Scientist: The target is ribosomal protein L7Ae from Acidaminococcaceae, or possibly one domain of it: MSEKDVAGALGLAQKAGKISSGDLGVKDALSGGKAKLLVIAADASPNTVKELKFLAEKASVPVISCMKRTELGLCIGKAPRAAVAVMDNGFAGLIMKKWNM

The starting nanobody, numbered sequentially rather than by an antibody scheme, is: DVQLVESGGGVVQPGGSLRLSCVASGYISRSYPLGWYRQAPGKEREKVAHIVLNGFKFYADSAKGRFTISRDESKNTVYLQMNSLRPEDTAAYYCRAFDHFLGVSYWGQGTLVTVSS

Structure prediction before any mutation:
Amino acid sequence: MSEKDVAGALGLAQKAGKISSGDLGVKDALSGGKAKLLVIAADASPNTVKELKFLAEKASVPVISCMKRTELGLCIGKAPRAAVAVMDNGFAGLIMKKWNM
Amino acid sequence: DVQLVESGGGVVQPGGSLRLSCVASGYISRSYPLGWYRQAPGKEREKVAHIVLNGFKFYADSAKGRFTISRDESKNTVYLQMNSLRPEDTAAYYCRAFDHFLGVSYWGQGTLVTVSS
């Protein structure tokens, strides 16, 4: 239930142009101050998780672990994604509210 | 090892205020949601509030407008300011840190809050 709600919110955020995805896109959003929430796939590799958590913590961006890479890509109309960055406070807050801590 | 130590509980009259503190020691990722839960005698433990990195805050309906969660990262401390306290707020209050990558919760031992005349 919670993953479907998050997927729906991510889909809406993508349609609104508020998602950055892919390795360079996510890292740019974090370093550039645009990312408001980072969603990392539950099956992302340990090295990917370690690197992205570090960058997100450095940028003071909250992180959640949600969905498999295939599902995360699918909800935004893309190939499998290890992570997506949400670039809007409204969508970020909504997603975190729907995701049970 | 992660340890969470609550303080600030006590006895207060209805309408009073208390500020709870939770100091984290050991490794705690800045990305872990930190929060407060409470459990009254004979009841299930329930969420009161939590805070995440970059200051997003979430409250249970029973806490909205009366309680404020905050965090001091330099002291590794999370606070719960409780105003307009009522007898039904009487409970043991627990600090929680949640590692949502491992699905693991870390809990403190609790601090008792009693609201009575």
């Amino acid at each position: 239930m919670s993953e479907k709600d998050v997927a729906g919110a991510l889909g809406l955020a993508q349609k609104a142009g508020k998602i950055s995805s892919g390795d360079l896109g996510v890292k740019d959003a974090l370093s550039g101050g645009k990312a408001k929430l980072l969603v990392i796939a539950a099956d992302a590799s340990p090295n990917t998780v370690k690197e992205l958590k570090f960058l997100a913590e450095k940028a003071s961006v909250p992180v959640i672990s949600c969905m498999k890479r295939t599902e995360l890509g699918l909800c935004i109309g893309k190939a499998p994604r290890a992570a997506v960055a949400v670039m809007d406070n409204g969508f970020a807050g909504l997603i975190m509210k729907k995701w049970n801590m | 090892d992660v340890q969470l130590v609550e303080s600030g509980g006590g006895v207060v009259q209805p309408g009073g205020s208390l500020r709870l503190s939770c100091v984290a020691s050991g490794y705690i990722s800045r990305s872990y949601p930190l929060g407060w839960y409470r459990q009254a005698p004979g009841k299930e433990r329930e969420k009161v509030a939590h805070i995440v990195l970059n200051g997003f805050k979430f409250y249970a309906d029973s806490a909205k407008g009366r309680f404020t969660i905050s965090r001091d990262e330099s002291k590794n401390t999370v606070y719960l300011q409780m105003n307009s306290l009522r007898p039904e707020d009487t409970a043991a209050y627990y600090c929680r840190a949640f590692d949502h990558f491992l699905g693991v919760s870390y809990w403190g031992q609790g601090t008792l809050v009693t609201v009575s005349s």

Where does it sit?

Colleague: Its three CDR loops cover strand residues around the target's Val63, the adjoining Ser60 to Pro62 loop, and helical stretches bearing Lys53 and Met96. The structures, and every verdict on whether binding strengthens, weakens or holds, are computed rather than measured.

Scientist: What happens with Asn54 to Arg in CDR2 and Phe101 to Gly in CDR3?

Colleague: Predicted affinity decreases sharply, and no reliable pose emerges. Asn54 only grazes the target, but Phe101 rests against its Ile40, Val49, Lys53, Val63 and Ser65. Glycine would leave that largely nonpolar patch uncovered, though either mutation could contribute.

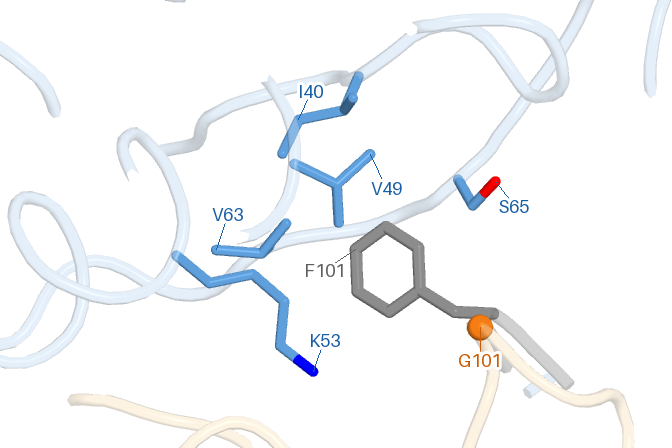
Phe101 to Gly on the earlier pose, with the old side chain gray, the new residue orange and target residues, including Ile40 and Val63, blue. Each close-up shows one of several predicted models, with close polar atoms joined by dashes; some don't hold up in repeat predictions, and the text doesn't count them.

Scientist: And Phe56 to Leu alone, in CDR2?

Colleague: It brings a large decrease in predicted affinity, with the placement uncertain. The ring spans the target's Pro62, Asn89, Gly93 and Met96, and the smaller leucine may not bridge them in this arrangement.

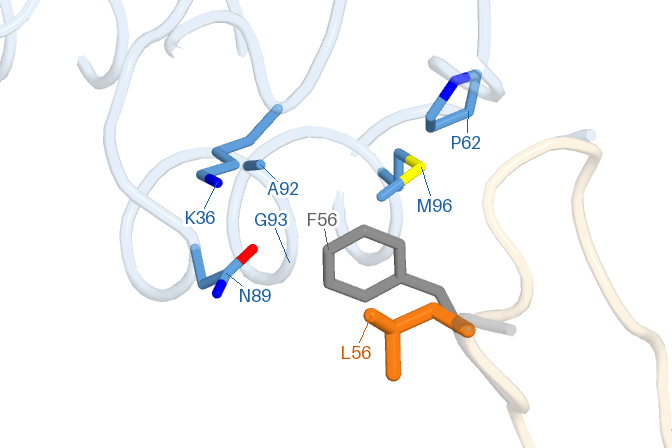
Phe56 to Leu on the earlier pose, near target Pro62, Asn89 and Met96.

Scientist: How about Leu53 to Ile in CDR2 with Phe101 to Glu?

Colleague: Predicted affinity decreases steeply, leaving no dependable pose. Leu53 lies along the target's Glu57 and Ser60 to Pro62. Isoleucine changes its shape, while glutamate brings charge to the ring's greasy patch, plausibly the greater disruption.

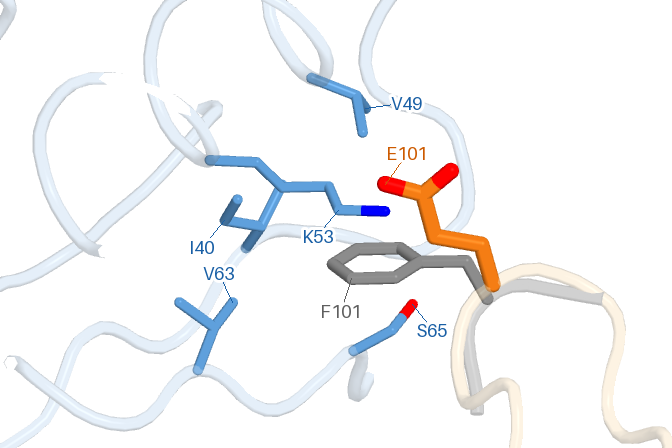
Phe101 to Glu on the earlier pose, near target Val49, Lys53 and Val63.

Scientist: What about Phe101 to Arg by itself?

Colleague: The decrease in predicted affinity is large, and the complex cannot be modelled with confidence. Arginine probably replaces the ring's packing poorly, and it would put positive charge beside the target's Lys53.

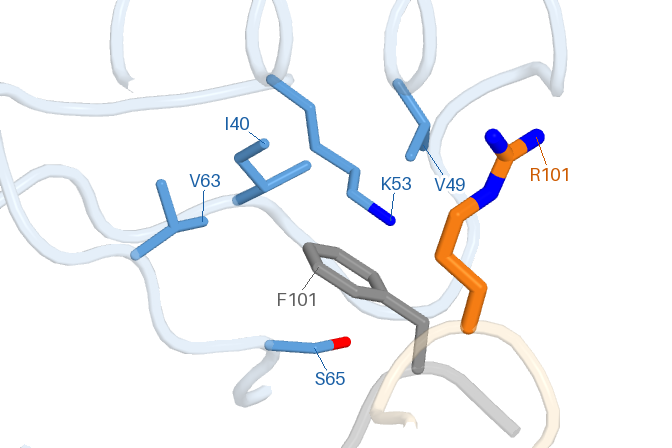
Phe101 to Arg on the earlier pose, near target Ile40, Lys53 and Val63.

Scientist: Next is Pro33 to Thr in CDR1, with His100 to Thr and Gly103 to Lys in CDR3.

Colleague: Predicted affinity increases, making this the best design so far. The pose shifts, and residue 33 trades packing on the target's Met101 for a hydrogen bond to its Asn100. Thr100 keeps histidine's bond to the target's Val63 backbone, loses the one to Ser65, and gains packing on Met96 and Trp99, plus a backbone bond to Trp99. Lys103 also lies against that tryptophan. The grip on this helix may explain the gain, but this variant cannot apportion the credit.

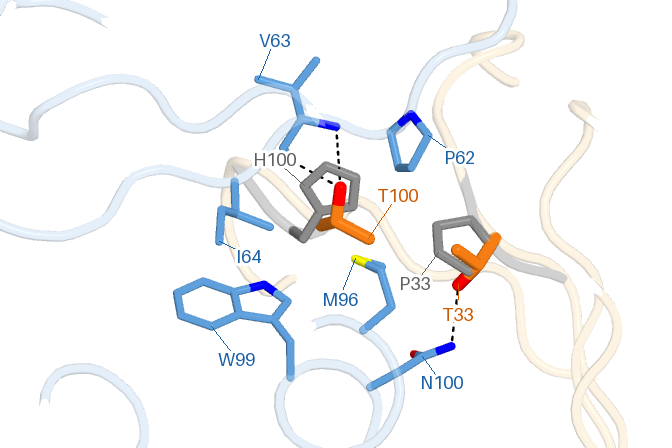
His100 to Thr and Pro33 to Thr, with the old binder laid onto the new pose, near target Val63, Trp99 and Asn100.

Scientist: From there, what do Arg30 to Ser and Ser31 to Thr do in CDR1?

Colleague: Predicted affinity is essentially unchanged, so neither is kept. Residue 30 still touches the target's Glu57 but loses its hydrogen bond to Ser60, while Thr31 gains packing on the target's Val63. These may offset each other.

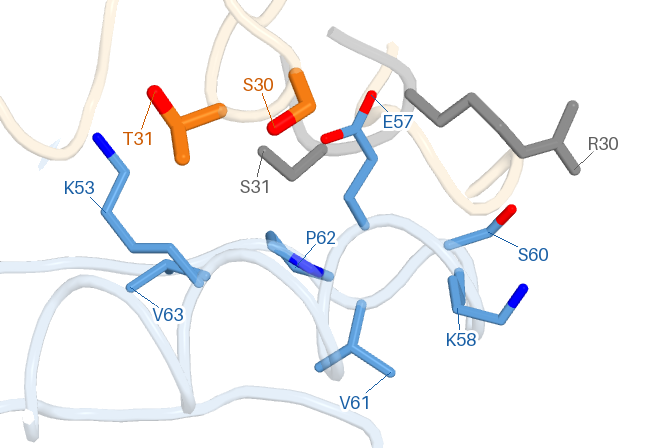
Arg30 to Ser and Ser31 to Thr, near target Glu57, Ser60 and Val63.

Scientist: And Phe58 to Arg in CDR2 with Thr100 to Asn?

Colleague: The pair decreases predicted affinity. Phe58 has no stable contact here, and arginine brings a like charge up to the target's Lys97. The binder's new asparagine bonds to the target's Asn100 but gives up the Val63 backbone. Either the repulsion or that exchange could be costly.

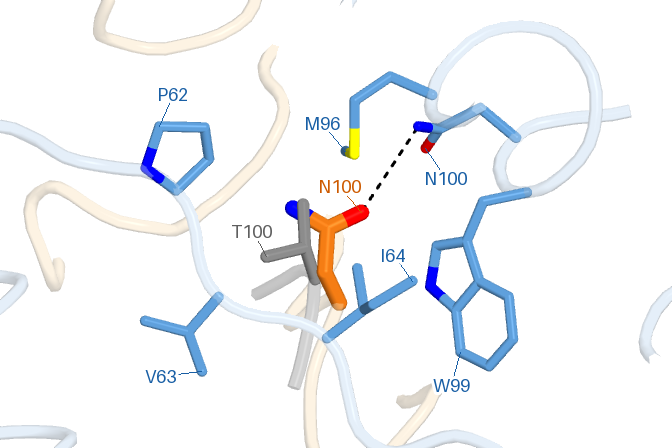
Thr100 to Asn, near target Val63, Trp99 and Asn100.

Scientist: Suppose Lys103 goes back to Gly?

Colleague: Predicted affinity decreases greatly. Lysine's long hydrocarbon stem can pack on an aromatic ring, here the target's Trp99, whereas glycine makes no lasting contact. This lone mutation suggests Lys103 matters to the earlier gain.

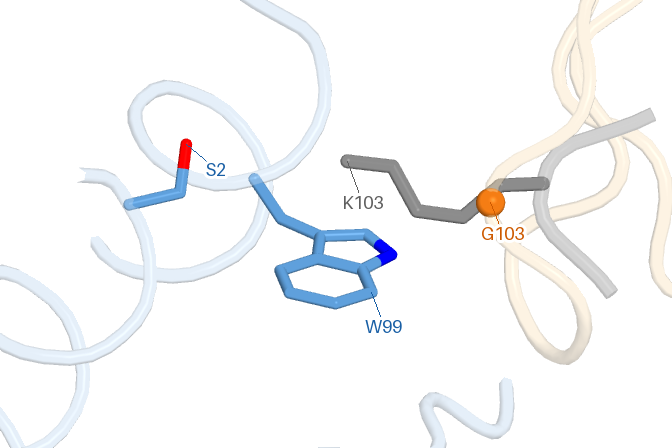
Lys103 to Gly, near target Trp99 and Ser2.

Scientist: What of Arg30 to Ser, Tyr32 to Asp and Thr33 to Ala, all in CDR1?

Colleague: Together they decrease predicted affinity. Ser30 loses the bond to the target's Ser60 and hardly reaches Glu57, and Ala33 lacks the hydroxyl to bond with the target's Asn100. Residue 32 has no consistent contact either way, so the lost bonds are the likelier explanation.

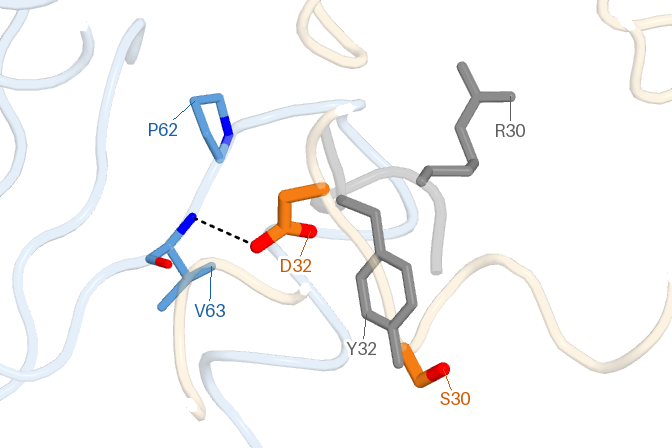
Arg30 to Ser and Tyr32 to Asp, with the old binder laid onto the new pose, near target Pro62 and Val63.

Scientist: And Thr33 to Gln, Phe56 to Thr and, in CDR3, Arg96 to Lys?

Colleague: There is a decrease in predicted affinity. Gln33 and Lys96 both still hydrogen-bond to the target's Asn100, but lysine misses arginine's additional bond to its backbone. Thr56 also loses the packing on the target's Asn89, and either loss may count.

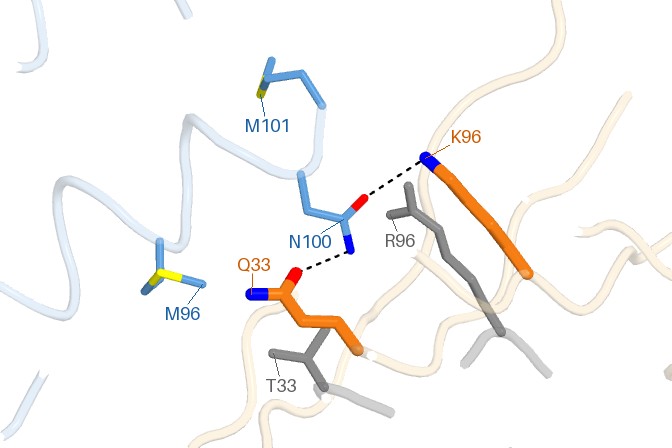
Thr33 to Gln and Arg96 to Lys, near target Met96, Asn100 and Met101.

Scientist: How does Ser31 to Thr fare with Leu53 to Ser?

Colleague: Predicted affinity increases, and both carry into the best design so far. Where serine only brushes the target, Thr31 packs on its Glu57 and Val63, probably helped by the extra methyl. Ser53 gives up leucine's packing on the target's Ser60, while the neighboring binder residue Asn54 settles against Pro62. The two contributions cannot be separated.

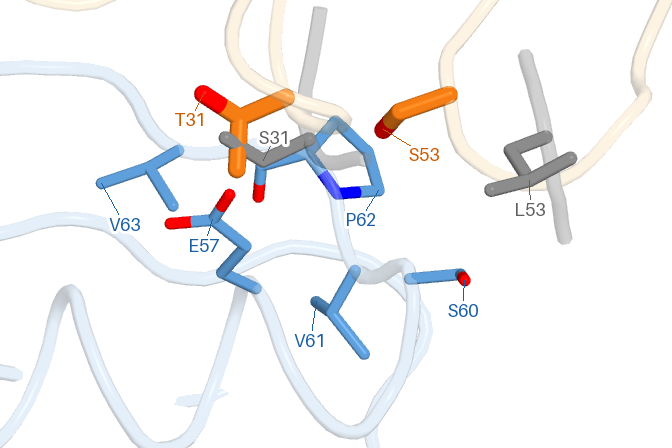
Ser31 to Thr and Leu53 to Ser, near target Glu57, Ser60 and Val63.

Scientist: With those in place, what does Thr100 to Ile do?

Colleague: Predicted affinity decreases heavily, and no trustworthy pose remains. Threonine packs on the target's Met96 and Trp99 while bonding to its Val63 backbone. Isoleucine is also branched, but bulkier and unable to make that bond, so a compact polar group seems to suit this spot.

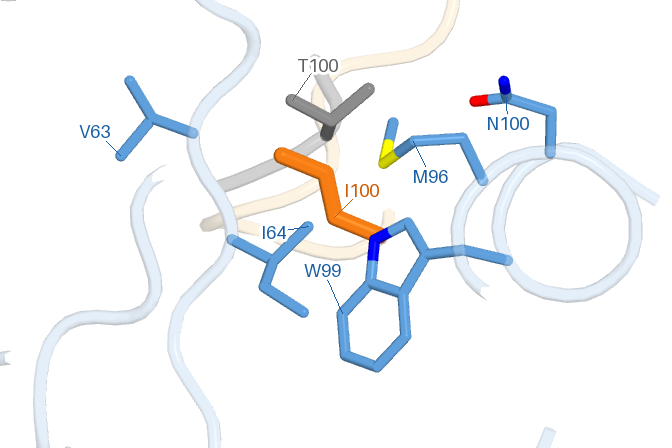
Thr100 to Ile on the earlier pose, near target Val63, Met96 and Trp99.

Scientist: And Phe56 to Leu on this background?

Colleague: Here it increases predicted affinity and joins the best design so far. Since the pose shifted, the ring packs only on the target's Asn89. Leucine reaches both Asn89 and Ala92, and the binder's Val52 gains contact with the target's Met96. The changed surroundings probably explain why the same mutation does so badly in the starting design.

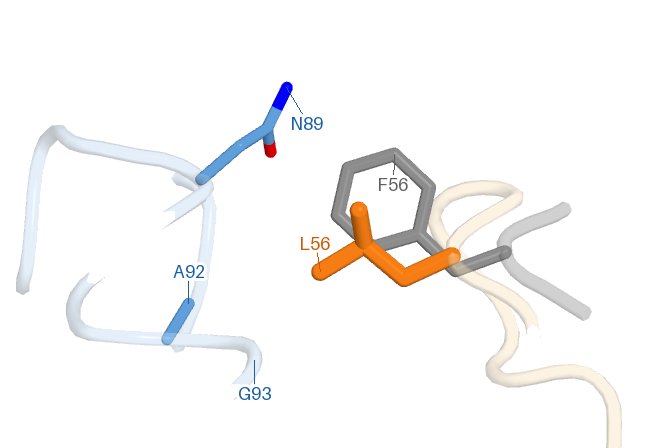
Phe56 to Leu, near target Asn89, Ala92 and Gly93.

Scientist: What about Lys57 to Thr, next door in CDR2?

Colleague: Predicted affinity holds about level, and lysine stays. Neither side chain steadily touches the target, which fits the lack of effect.

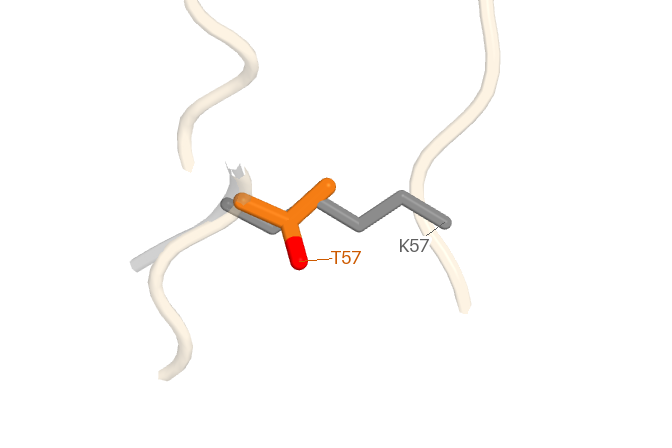
Lys57 to Thr, with no target residue close enough to be drawn.

Scientist: What comes of Phe101 to Ile?

Colleague: A large decrease in predicted affinity. Isoleucine still touches the target's Val49, Lys53 and Val63, but loses Ile40, Ser65 and the backbone pairing with Val63. The pose moves, and the binder's Thr33 and Tyr37 lose their bonds to the target's Asn100. Being hydrophobic is apparently not enough without the ring's breadth.

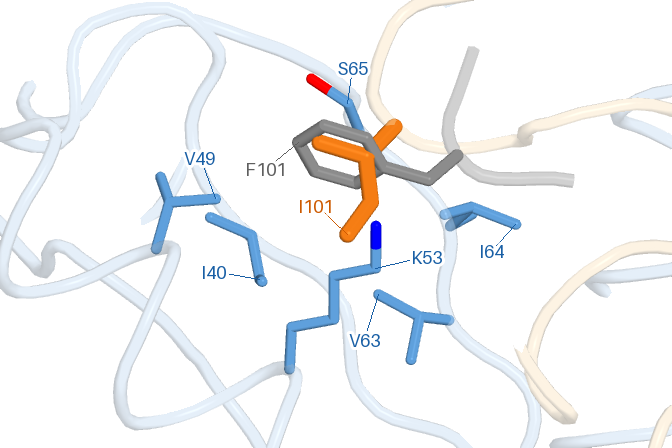
Phe101 to Ile, near target Ile40, Val49, Val63 and Ser65.

Scientist: And Arg96 to Ser, Thr100 to Val and Phe101 to Met together?

Colleague: Predicted affinity decreases drastically, with no credible pose. Serine is probably too short for arginine's bond to the target's Asn100 backbone, valine lacks the hydroxyl for its Val63, and methionine replaces a flat ring with a flexible chain. Any of these could be responsible.

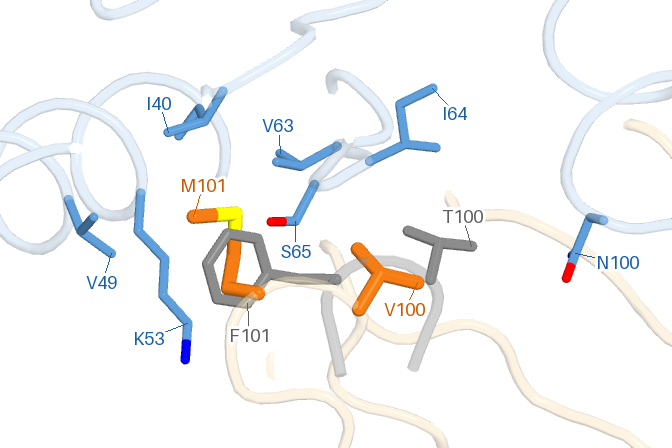
Phe101 to Met and Thr100 to Val on the earlier pose, near target Ile40, Val63 and Asn100.

Scientist: How about Ser53 to Thr with Phe101 to Thr?

Colleague: That combination greatly decreases predicted affinity. Ser53 now bonds to the target's Ser60 backbone, and threonine swaps that for packing along the same loop. Thr101 bonds to the target's Lys53 but abandons Ile40 and Val49. Given the other replacements at 101, the missing ring is the likelier cause.

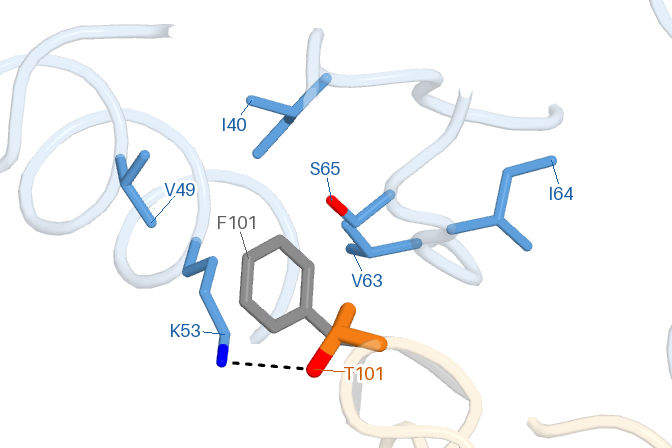
Phe101 to Thr, near target Val49, Lys53, Val63 and Ile64.

Scientist: And Asn54 to Gln, Leu56 to Pro and Phe101 to Tyr?

Colleague: Predicted affinity decreases. Tyrosine preserves the ring's contacts, so the cost may lie in CDR2. Gln54 touches the target's Ser60 but loses asparagine's bond to the Lys36 backbone and its packing on Pro62, while Pro56 loses the target's Asn89 and Ala92. Tyrosine's own effect remains unknown.

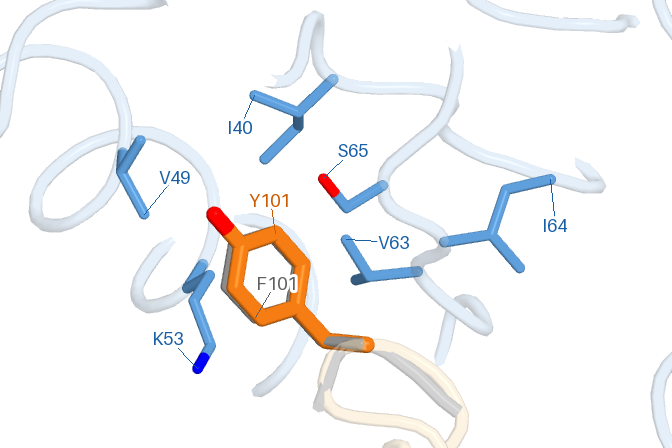
Phe101 to Tyr, near target Ile40, Val49, Lys53 and Val63.

Scientist: Which design comes out best overall?

Colleague: The one with Ser31 to Thr, Pro33 to Thr, Leu53 to Ser, Phe56 to Leu, His100 to Thr and Gly103 to Lys. Its interface is confidently modelled, and its predicted affinity is far above the start's: DVQLVESGGGVVQPGGSLRLSCVASGYISRTYTLGWYRQAPGKEREKVAHIVSNGLKFYADSAKGRFTISRDESKNTVYLQMNSLRPEDTAAYYCRAFDTFLKVSYWGQGTLVTVSS

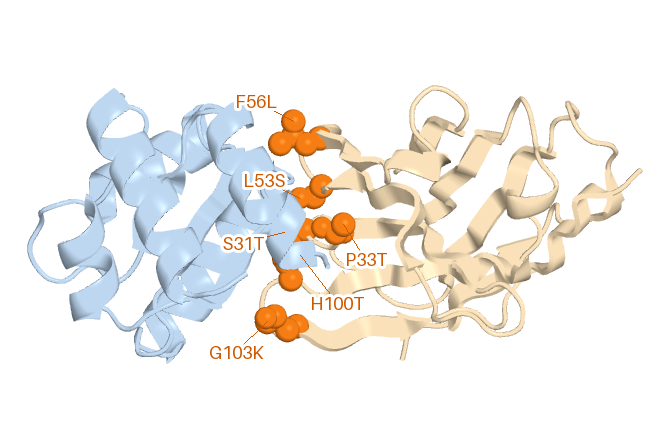
The whole final complex, target pale blue and binder pale orange, with side chains that differ from the start as orange spheres.

Scientist: So what does this target want from a binder?

Colleague: The predictions favor a CDR3 with Phe101's broad ring over the target's Ile40, Val49 and Val63, Thr100's small polar side chain at the Val63 backbone, and Lys103's long chain against Trp99. The binder's Thr33, Arg96 and framework Tyr37 supply hydrogen bonds around the target's Asn100. Nearby, they favor the binder's Thr31 paired with a small Ser53, Asn54 reaching the target's Lys36 backbone, and, in this pose, a nonpolar Leu56 against the target's Asn89 and Ala92.

They argue against charged or nonaromatic residues at binder position 101, a purely hydrophobic side chain at 100, glycine at 103 and, more tentatively, positive charge facing the target's Lys97.